# Side-chain changes in a nanobody designed against a Corallococcus DUF3293 protein

The target, a DUF3293 domain-containing protein from Corallococcus: MRDARRTTLHAAFKATGYVVRPHPLVGGRKHVLRVDALHPDLDAALAAHGFTTWAFLTAWNPRAHSRPLRTNARLQRRLLTLLEAQGHPSVSAVGVAEDRRWFEESLFVPGLSRDEALRMGHLFDQEAVLWGAVGGAAELVMCREPARS

The starting nanobody (VHH): EVQLVESGGGLVQPGGSLRLSCAASGRTFSRYTTGWYRQAPGKGRELVAGINWSGDIAGYADSVKGRFTISRDNAKNTLYLQMNSLRPEDTAVYYCAFGYSGRSLDDPDAWDYWGQGTLVTVSS

In silico complex, binder last:
């Protein structure tokens, strides 16, 4: 059931804690991000470094199917390499399910635009990415085929 | 190659405590999520607890929450399970697991390496 699976995934993503590990670019402290929430301490830290946007994304487990660690590690290295080539810094992060029964290694990427985040999600066959403007609420962006393309 | 050796199992009375250890060799385990599973007679393996590679996030099966604590010492490549308030239902072979990359800690296929197990018997 396509609609039921998508609805279940959307609900799971909204219940997820998106943990950004301590790093100078985020003010030297941990942040836990939630879909549709404001994050004023994170926003202040990002603004102090001149960033106006951010993304939280991963290359793990394309199409929401479990993959061996070796495969996921290779995919994540490709994502890191691509971000670096485009001049984007990244901060270690992890998605944590509400029941804490799964962890998904991730990256927090200050300065990534919404369109860039969506393109990365498409490239790595992800179901969704989390994105935000500094000062705005975190947005769950479902990865979709481009309109008119 | 990674080898995992569990220790600390044994016989204990209900209400007692045990501390399990899992020593890893062959690779630095500080880059891997790790966990404990158990298998009681006649049952499948089930998740007990998992902890991510940095040690900052842990998850527990409902049946052990508040009684068991998972921890890790990355400098010693060692995973621990502190088990308090033990019950007869906790009787099982306990396995450490290493190299998680799946979408659910409950999925045994999401783990690359397994120990050989240590028996815990809780008997009144």
């Amino acid at each position: 059931m396509r609609d039921a699976r998508r609805t279940t995934l959307h609900a799971a993503f909204k219940a997820t804690g998106y943990v950004v590990r301590p790093h100078p670019l985020v003010g030297g402290r941990k942040h836990v991000l939630r879909v549709d929430a404001l994050h004023p301490d994170l926003d202040a830290a990002l603004a102090a470094h001149g960033f106006t946007t951010w993304a939280f994304l991963t290359a793990w487990n394309p199409r929401a199917h479990s993959r061996p660690l070796r495969t996921n590690a290779r995919l994540q290295r490709r994502l890191l390499t691509l971000l670096e080539a485009q001049g984007h810094p990244s901060v270690s992060a992890v998605g944590v399910a509400e029941d804490r029964r799964w962890f998904e290694e991730s990256l927090f990427v200050p300065g990534l635009s919404r369109d860039e985040a969506l393109r990365m999600g498409h490239l790595f066959d992800q179901e969704a990415v989390l994105w935000g403007a500094v000062g705005g609420a975190a947005e769950l962006v479902m990865c979709r085929e481009p309109a008119r393309s | 190659e990674v080898q995992l050796v569990e220790s600390g199992g044994g016989l204990v009375q209900p209400g007692g405590s045990l501390r399990l250890s899992c020593a890893a060799s062959g690779r630095t385990f500080s880059r891997y999520t790790t966990g404990w599973y158990r298998q009681a007679p006649g049952k499948g393996r089930e998740l007990v607890a998992g902890i991510n590679w940095s040690g900052d996030i842990a998850g527990y099966a409902d049946s052990v929450k508040g009684r068991f604590t998972i921890s890790r010492d990355n400098a010693k490549n060692t995973l621990y399970l502190q088990m308090n308030s033990l019950r007869p239902e906790d009787t099982a072979v306990y396995y450490c697991a290493f190299g998680y990359s799946g979408r659910s800690l409950d999925d045994p296929d999401a783990w690359d390496y397994w120990g050989q197990g240590t028996l815990v018997t809780v008997s009144s």

The site combined target strand residues, including V96, F103 and E105, with loops carrying R21, L69, R100 and R101. In the starting design, CDR2 lay against target R21, V96, F103 and E105, while CDR3 reached from target L69 to R101. All structures and binding outcomes described here were computed by structure prediction, and none was measured experimentally.

Numbering is sequential along each chain, not by an antibody scheme, and residues belong to the binder unless assigned to the target. Each variant was made from and compared with the parent sequence, the best design at that point.

## CDR2 and CDR3 around target F103 and R21

The first variant combined G59->M in CDR2 with Y100->W in CDR3. G59 had only grazed target R100 and F103, and Y100 had made marginal contact with target W60, L69, W102 and F103. The variant was expected to be a much weaker binder. It could not be placed reliably on the target. Added bulk may have crowded the interface, but neither change was tested alone.

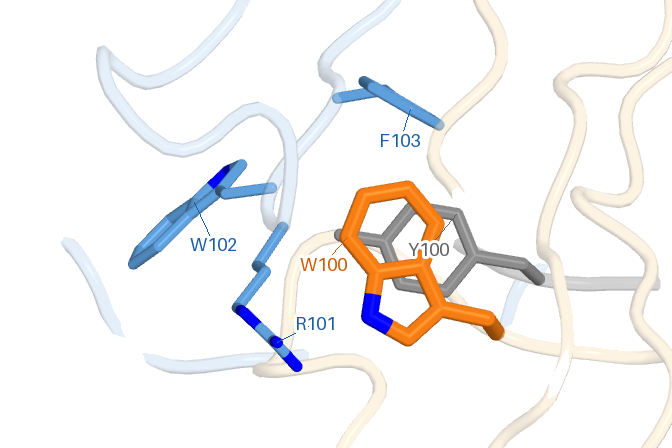
Y100->W is shown with target R101, W102 and F103, with the old side chain in gray, the new one in orange and target residues in blue. Here and below, any dashes link polar atoms that lie close in one sampled model; the text goes by what most predictions agree on, which may be fewer bonds.

G50->S and D56->I were made together in CDR2, where G50 had brushed target F103 and D56 had formed a salt bridge with target R21. A much weaker binder was predicted, with no dependable binding position. Isoleucine cannot pair with arginine as aspartate does, although a side chain at position 50 could also have been responsible.

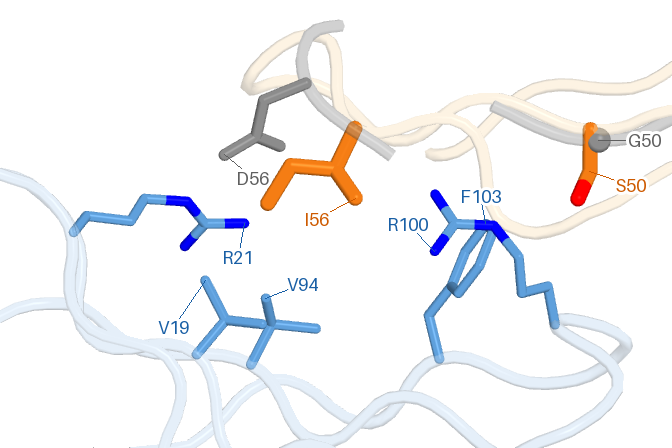
D56->I and G50->S are laid onto the parent's pose beside target V19, R21, V94, R100 and F103.

S54->N replaced a serine that had hydrogen-bonded to target R21. This change alone was expected to make the nanobody a much weaker binder, and its placement became uncertain. Asparagine can also form hydrogen bonds, so the difficulty may have been its larger size or different geometry.

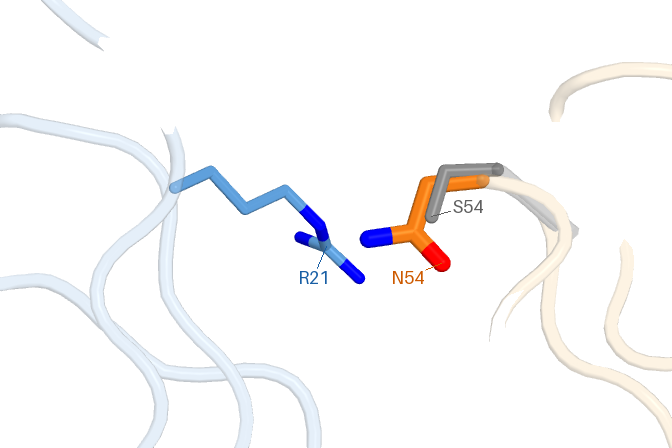
S54->N is superimposed on the parent's pose next to target R21.

S54->A removed the hydroxyl of the same serine and was paired with G99->P, at a CDR3 position that had lightly touched target L69. The prediction was for a much weaker binder. No reliable complex emerged. Either the missing hydroxyl or the backbone restriction imposed by proline could have accounted for this.

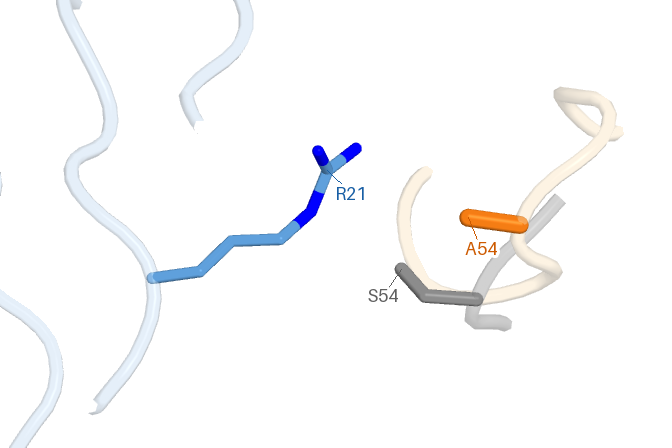
S54->A is shown with target R21.

## The loops facing target R100, R101 and E105

S104->E and D106->S moved a negative charge along CDR3. S104 had lain at the edge of target R101 and W102, whereas D106 had formed a salt bridge with target R101. The result was expected to be a much weaker binder and lacked a trustworthy pose. One reading was that an acid at position 104 could not stand in for the one at 106.

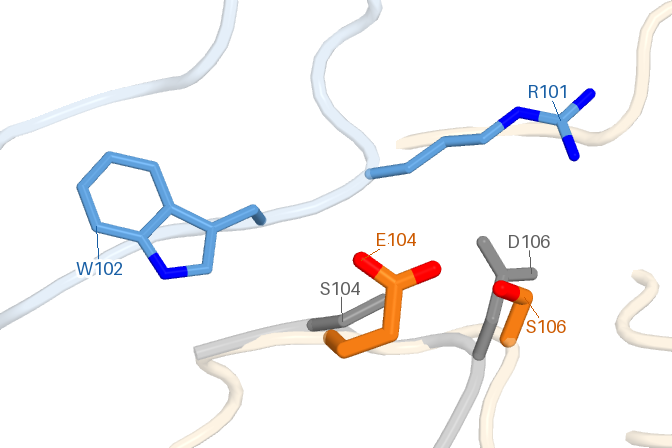
S104->E and D106->S are shown with target R101 and W102.

In CDR2, I57->E put an acid in place of an isoleucine that had rested against target V96 and F103. This variant was expected to be a stronger binder and became the parent sequence. E57 kept those contacts and added salt bridges with target K30 and R100. Glutamate probably suited the position because its methylene groups could cover the nonpolar patch while its carboxylate reached the basic residues alongside. CDR3 contacts also shifted: G102 gained a backbone hydrogen bond to target W102, while S101 and R103 lost bonds to target R67 and S66, respectively.

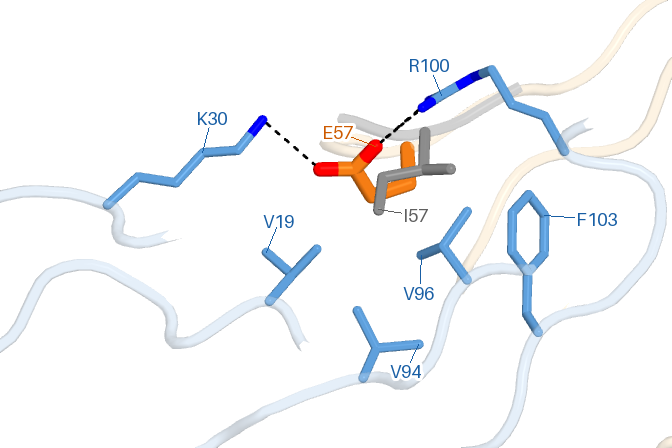
I57->E is shown among target V19, K30, V94, V96, R100 and F103.

D106->G removed a side chain that, in the new parent sequence, both lay against target R101 and paired with its charge. The expected result was a much weaker binder. Glycine retained only a glancing contact with that arginine, suggesting that the aspartate had been an important anchor.

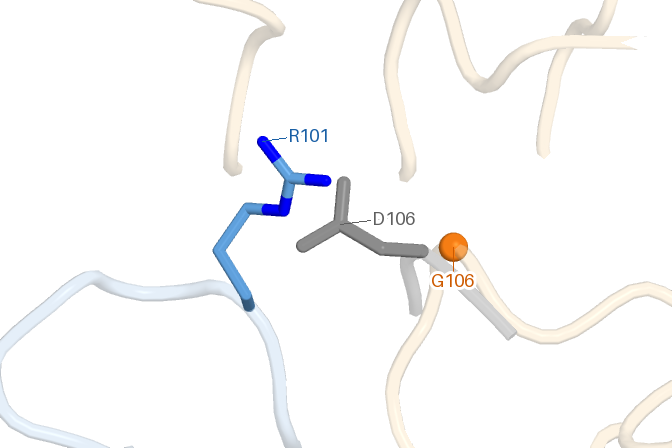
D106->G is shown with target R101.

W53->Q exchanged a CDR2 tryptophan that had leaned on target R21 and E105 and hydrogen-bonded to the latter. The variant was predicted to be a weaker binder. Glutamine preserved the interactions with target E105 but lost the contact with target R21, a loss that may have outweighed a new salt bridge between binder D62 and target R101.

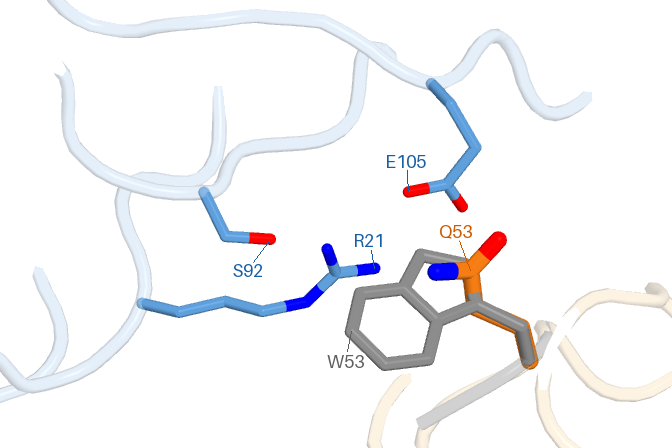
W53->Q is shown with target R21, S92 and E105.

D106->H substituted an imidazole ring for the carboxylate paired with target R101. It was expected to give a much weaker binder, and no convincing binding mode was found. Histidine is polar but mostly uncharged at neutral pH, so polarity alone seemed insufficient here.

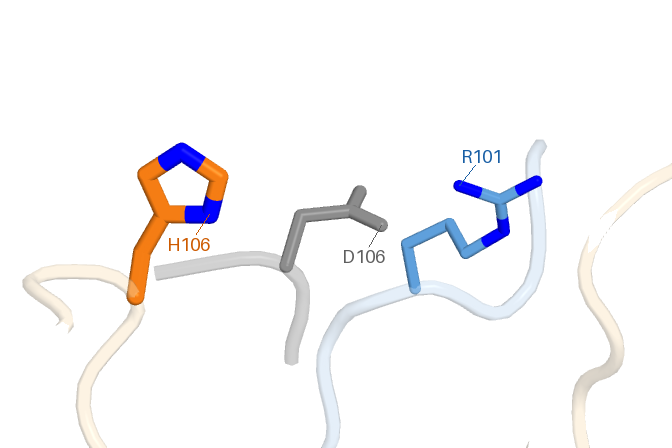
D106->H is laid onto the parent's pose beside target R101.

E57->I, a reversion, was combined with Y100->R. E57 had bridged to target K30 and R100 while covering target V96 and F103. Y100 had by then settled against target W60 and F103, with a hydrogen bond to the latter's backbone. The pair was expected to yield a much weaker binder, whose position could not be established. The reversion removed the charge needed for those salt bridges, and the new arginine may also have been repelled by an arginine-rich site.

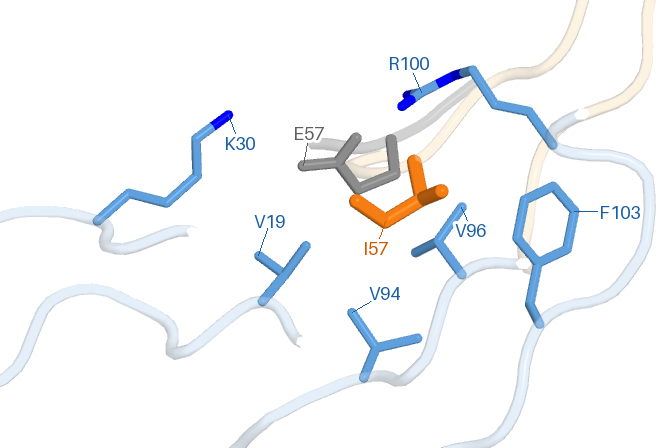
E57->I is shown among target V19, K30, V94, V96, R100 and F103.

With D106->Y, the acidic partner of target R101 became a large aromatic residue. A much weaker binder was again expected, without a credible pose. Glycine, histidine and tyrosine had each fared poorly here, as had serine in combination, which pointed to lost charge more than to size.

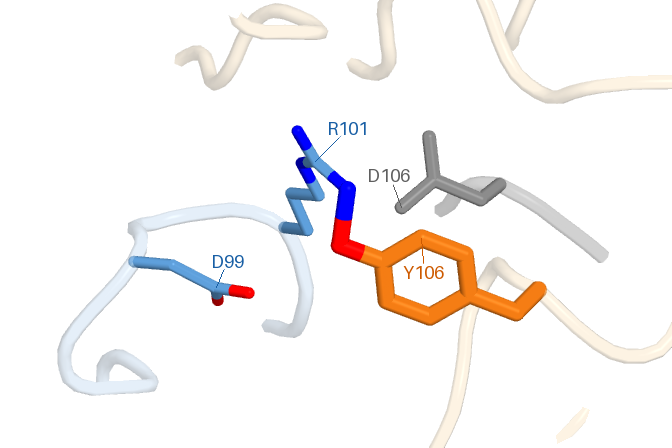
D106->Y is shown with target D99 and R101.

L105->F enlarged a residue that had nestled against target R101 and F103 and shared a backbone hydrogen bond with that arginine. This variant was expected to be a weaker binder. Phenylalanine kept the same interactions, so its own contacts did not explain the decline. Neighbouring D106 no longer packed against target R101, hinting that the ring disturbed the local fit.

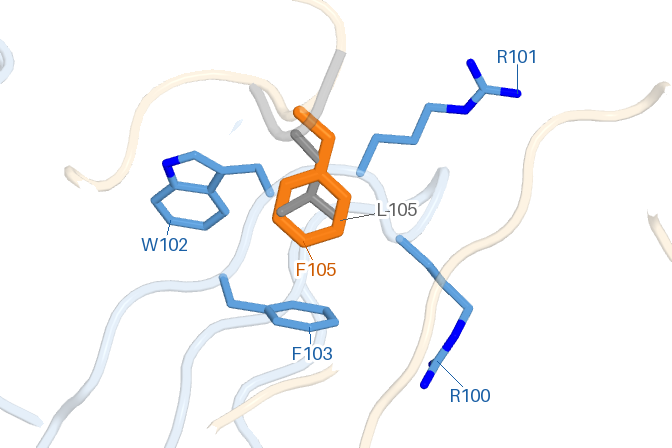
L105->F is shown with target R100, R101, W102 and F103.

S54->D and S104->L altered a serine in each of CDR2 and CDR3. S54 had touched and hydrogen-bonded to target R21, and S104 had bonded to the backbone of target R101. Together they were predicted to produce a much weaker binder, with no reliable placement. An acid near target R21 was thus no guarantee of improvement. Every replacement of S54 had done badly, although the leucine could have contributed here.

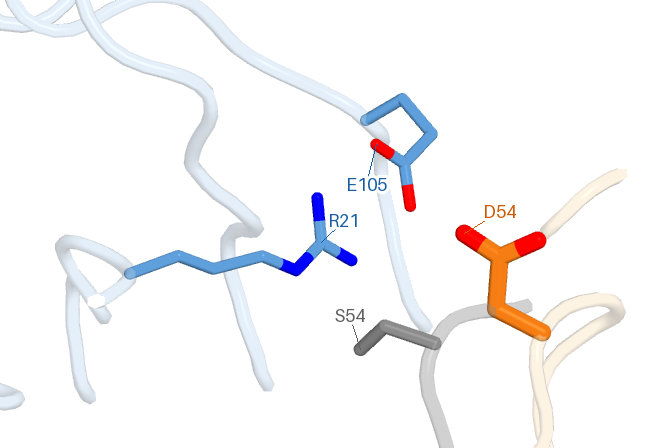
S54->D is shown with target R21 and E105.

## The target loop around L69 and the CDR2 contact surface

S101->E changed a CDR3 residue whose backbone had hydrogen-bonded to target N72. The variant was expected to be a stronger binder, and E101 joined E57 in the parent sequence. The glutamate lay against target R67. No salt bridge appeared, but general attraction to this basic region may have helped. Elsewhere, S54 switched its hydrogen bond from target R21 to target E105, Y60 lost its backbone bond to target R101, and R103 lost contact with target S66, so the gain was hard to trace to one interaction.

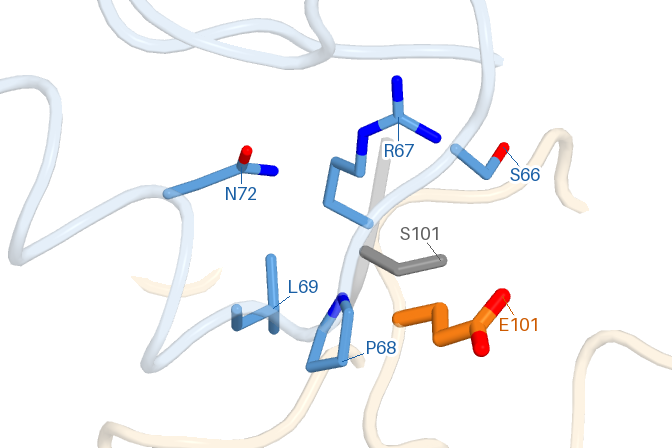
S101->E is shown with target S66, R67, P68, L69 and N72.

W53->Y introduced a smaller aromatic ring where tryptophan now rested on target W60 and E105. It was expected to be about as strong a binder as the parent sequence, which was retained. Tyrosine touched the same residues, suggesting that the larger indole was dispensable.

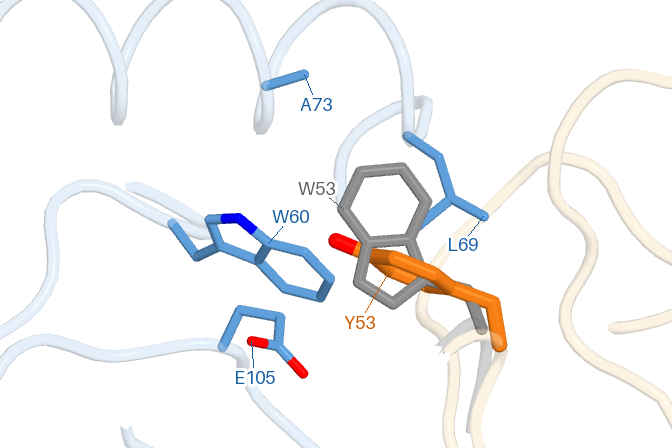
W53->Y is shown with target W60, L69, A73 and E105.

A58->D added an acid at a position that had hydrogen-bonded to target R100 through its backbone. The nanobody was expected to become a much weaker binder and could not be positioned with confidence. That backbone bond needed no charged side chain, and aspartate may have fitted poorly or concentrated too much charge beside D56 and E57.

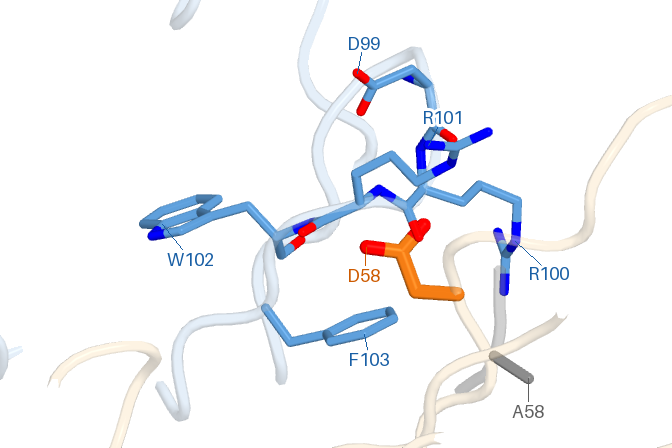
A58->D is overlaid on the parent's pose with target D99, R100, R101, W102 and F103.

N52->R replaced a compact amide that had sat against target F103. The prediction indicated a much weaker binder with no well-defined pose. A long cationic side chain was plausibly hard to accommodate against that ring and near target R21.

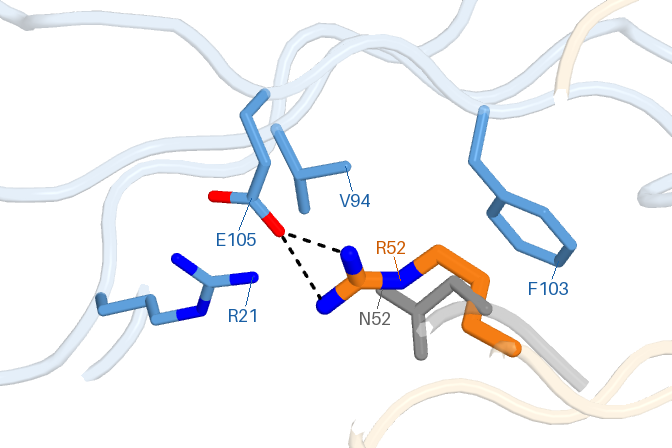
N52->R is shown with target R21, V94, F103 and E105.

W53->K and Y100->A each removed an aromatic ring. W53 had contacted target W60 and E105, while Y100 had shared a backbone hydrogen bond with target L69. This variant was expected to be a much stronger binder, and both changes were carried forward. K53 lay against target E105 without forming a salt bridge, and A100 and Y32 packed against target L69. S54 switched back to target R21, Y60 recovered its bond to target R101, and E101 left target R67. Lysine may have complemented the nearby acid, and alanine may have given CDR3 room to settle, but their contributions could not be separated.

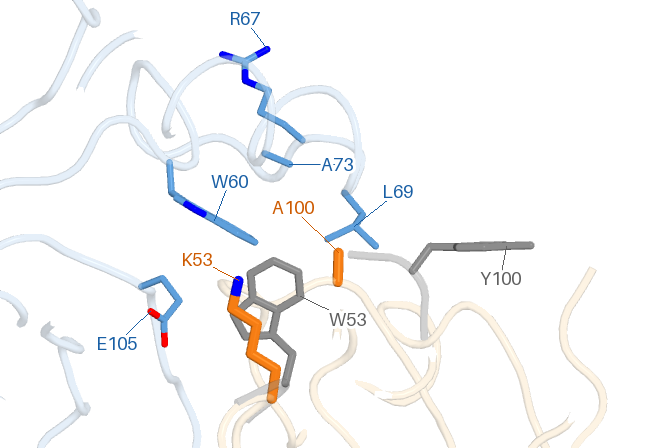
W53->K and Y100->A are shown with target W60, R67, L69, A73 and E105.

## The whole interface

The best design overall carried W53->K, I57->E, Y100->A and S101->E. It was expected to be a much stronger binder than the starting nanobody, and its interface was predicted with confidence.

Its sequence: EVQLVESGGGLVQPGGSLRLSCAASGRTFSRYTTGWYRQAPGKGRELVAGINKSGDEAGYADSVKGRFTISRDNAKNTLYLQMNSLRPEDTAVYYCAFGAEGRSLDDPDAWDYWGQGTLVTVSS

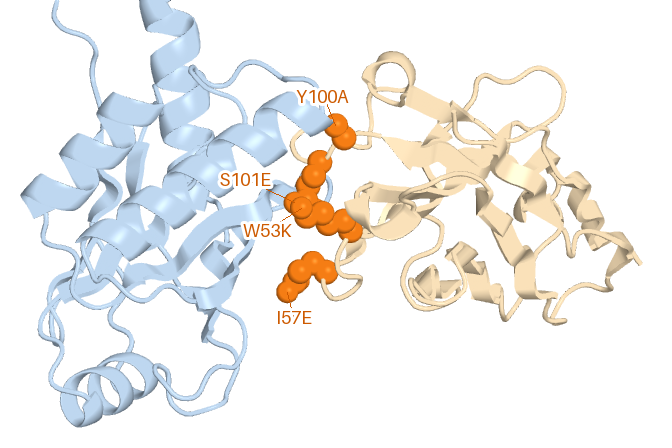
The final complex is shown with the target in pale blue, the binder in pale orange and the side chains that differ from the start as orange spheres.

In this complex, T33, N52, E57, E101 and L105 surrounded target F103, and R31, Y32 and A100 covered target L69. The backbones of G102 and L105 paired with those of target F103 and R101. E101 also touched target W60 and hydrogen-bonded to the backbone of target E105 despite their like charges, so its role was probably more than simple charge attraction.

Overall, the predictions favored a binder that enclosed target F103 and offered precisely placed acids to the basic residues around it: D56 for target R21, E57 for target K30 and R100, and D106 for target R101. Single changes supported the acids at positions 57 and 106, as well as glutamate at 101. The predictions also favored compact residues at N52, S54 and A58, leucine over phenylalanine at 105, and lysine at 53 together with alanine at 100. They disfavored removing the charge at 106, placing arginine at 52 or glutamine at 53, and adding an acid at 58. On the less direct evidence of paired changes, they also argued against acids at 54 or 104, tryptophan or arginine at 100, and replacing the glycines at 50, 59 and 99.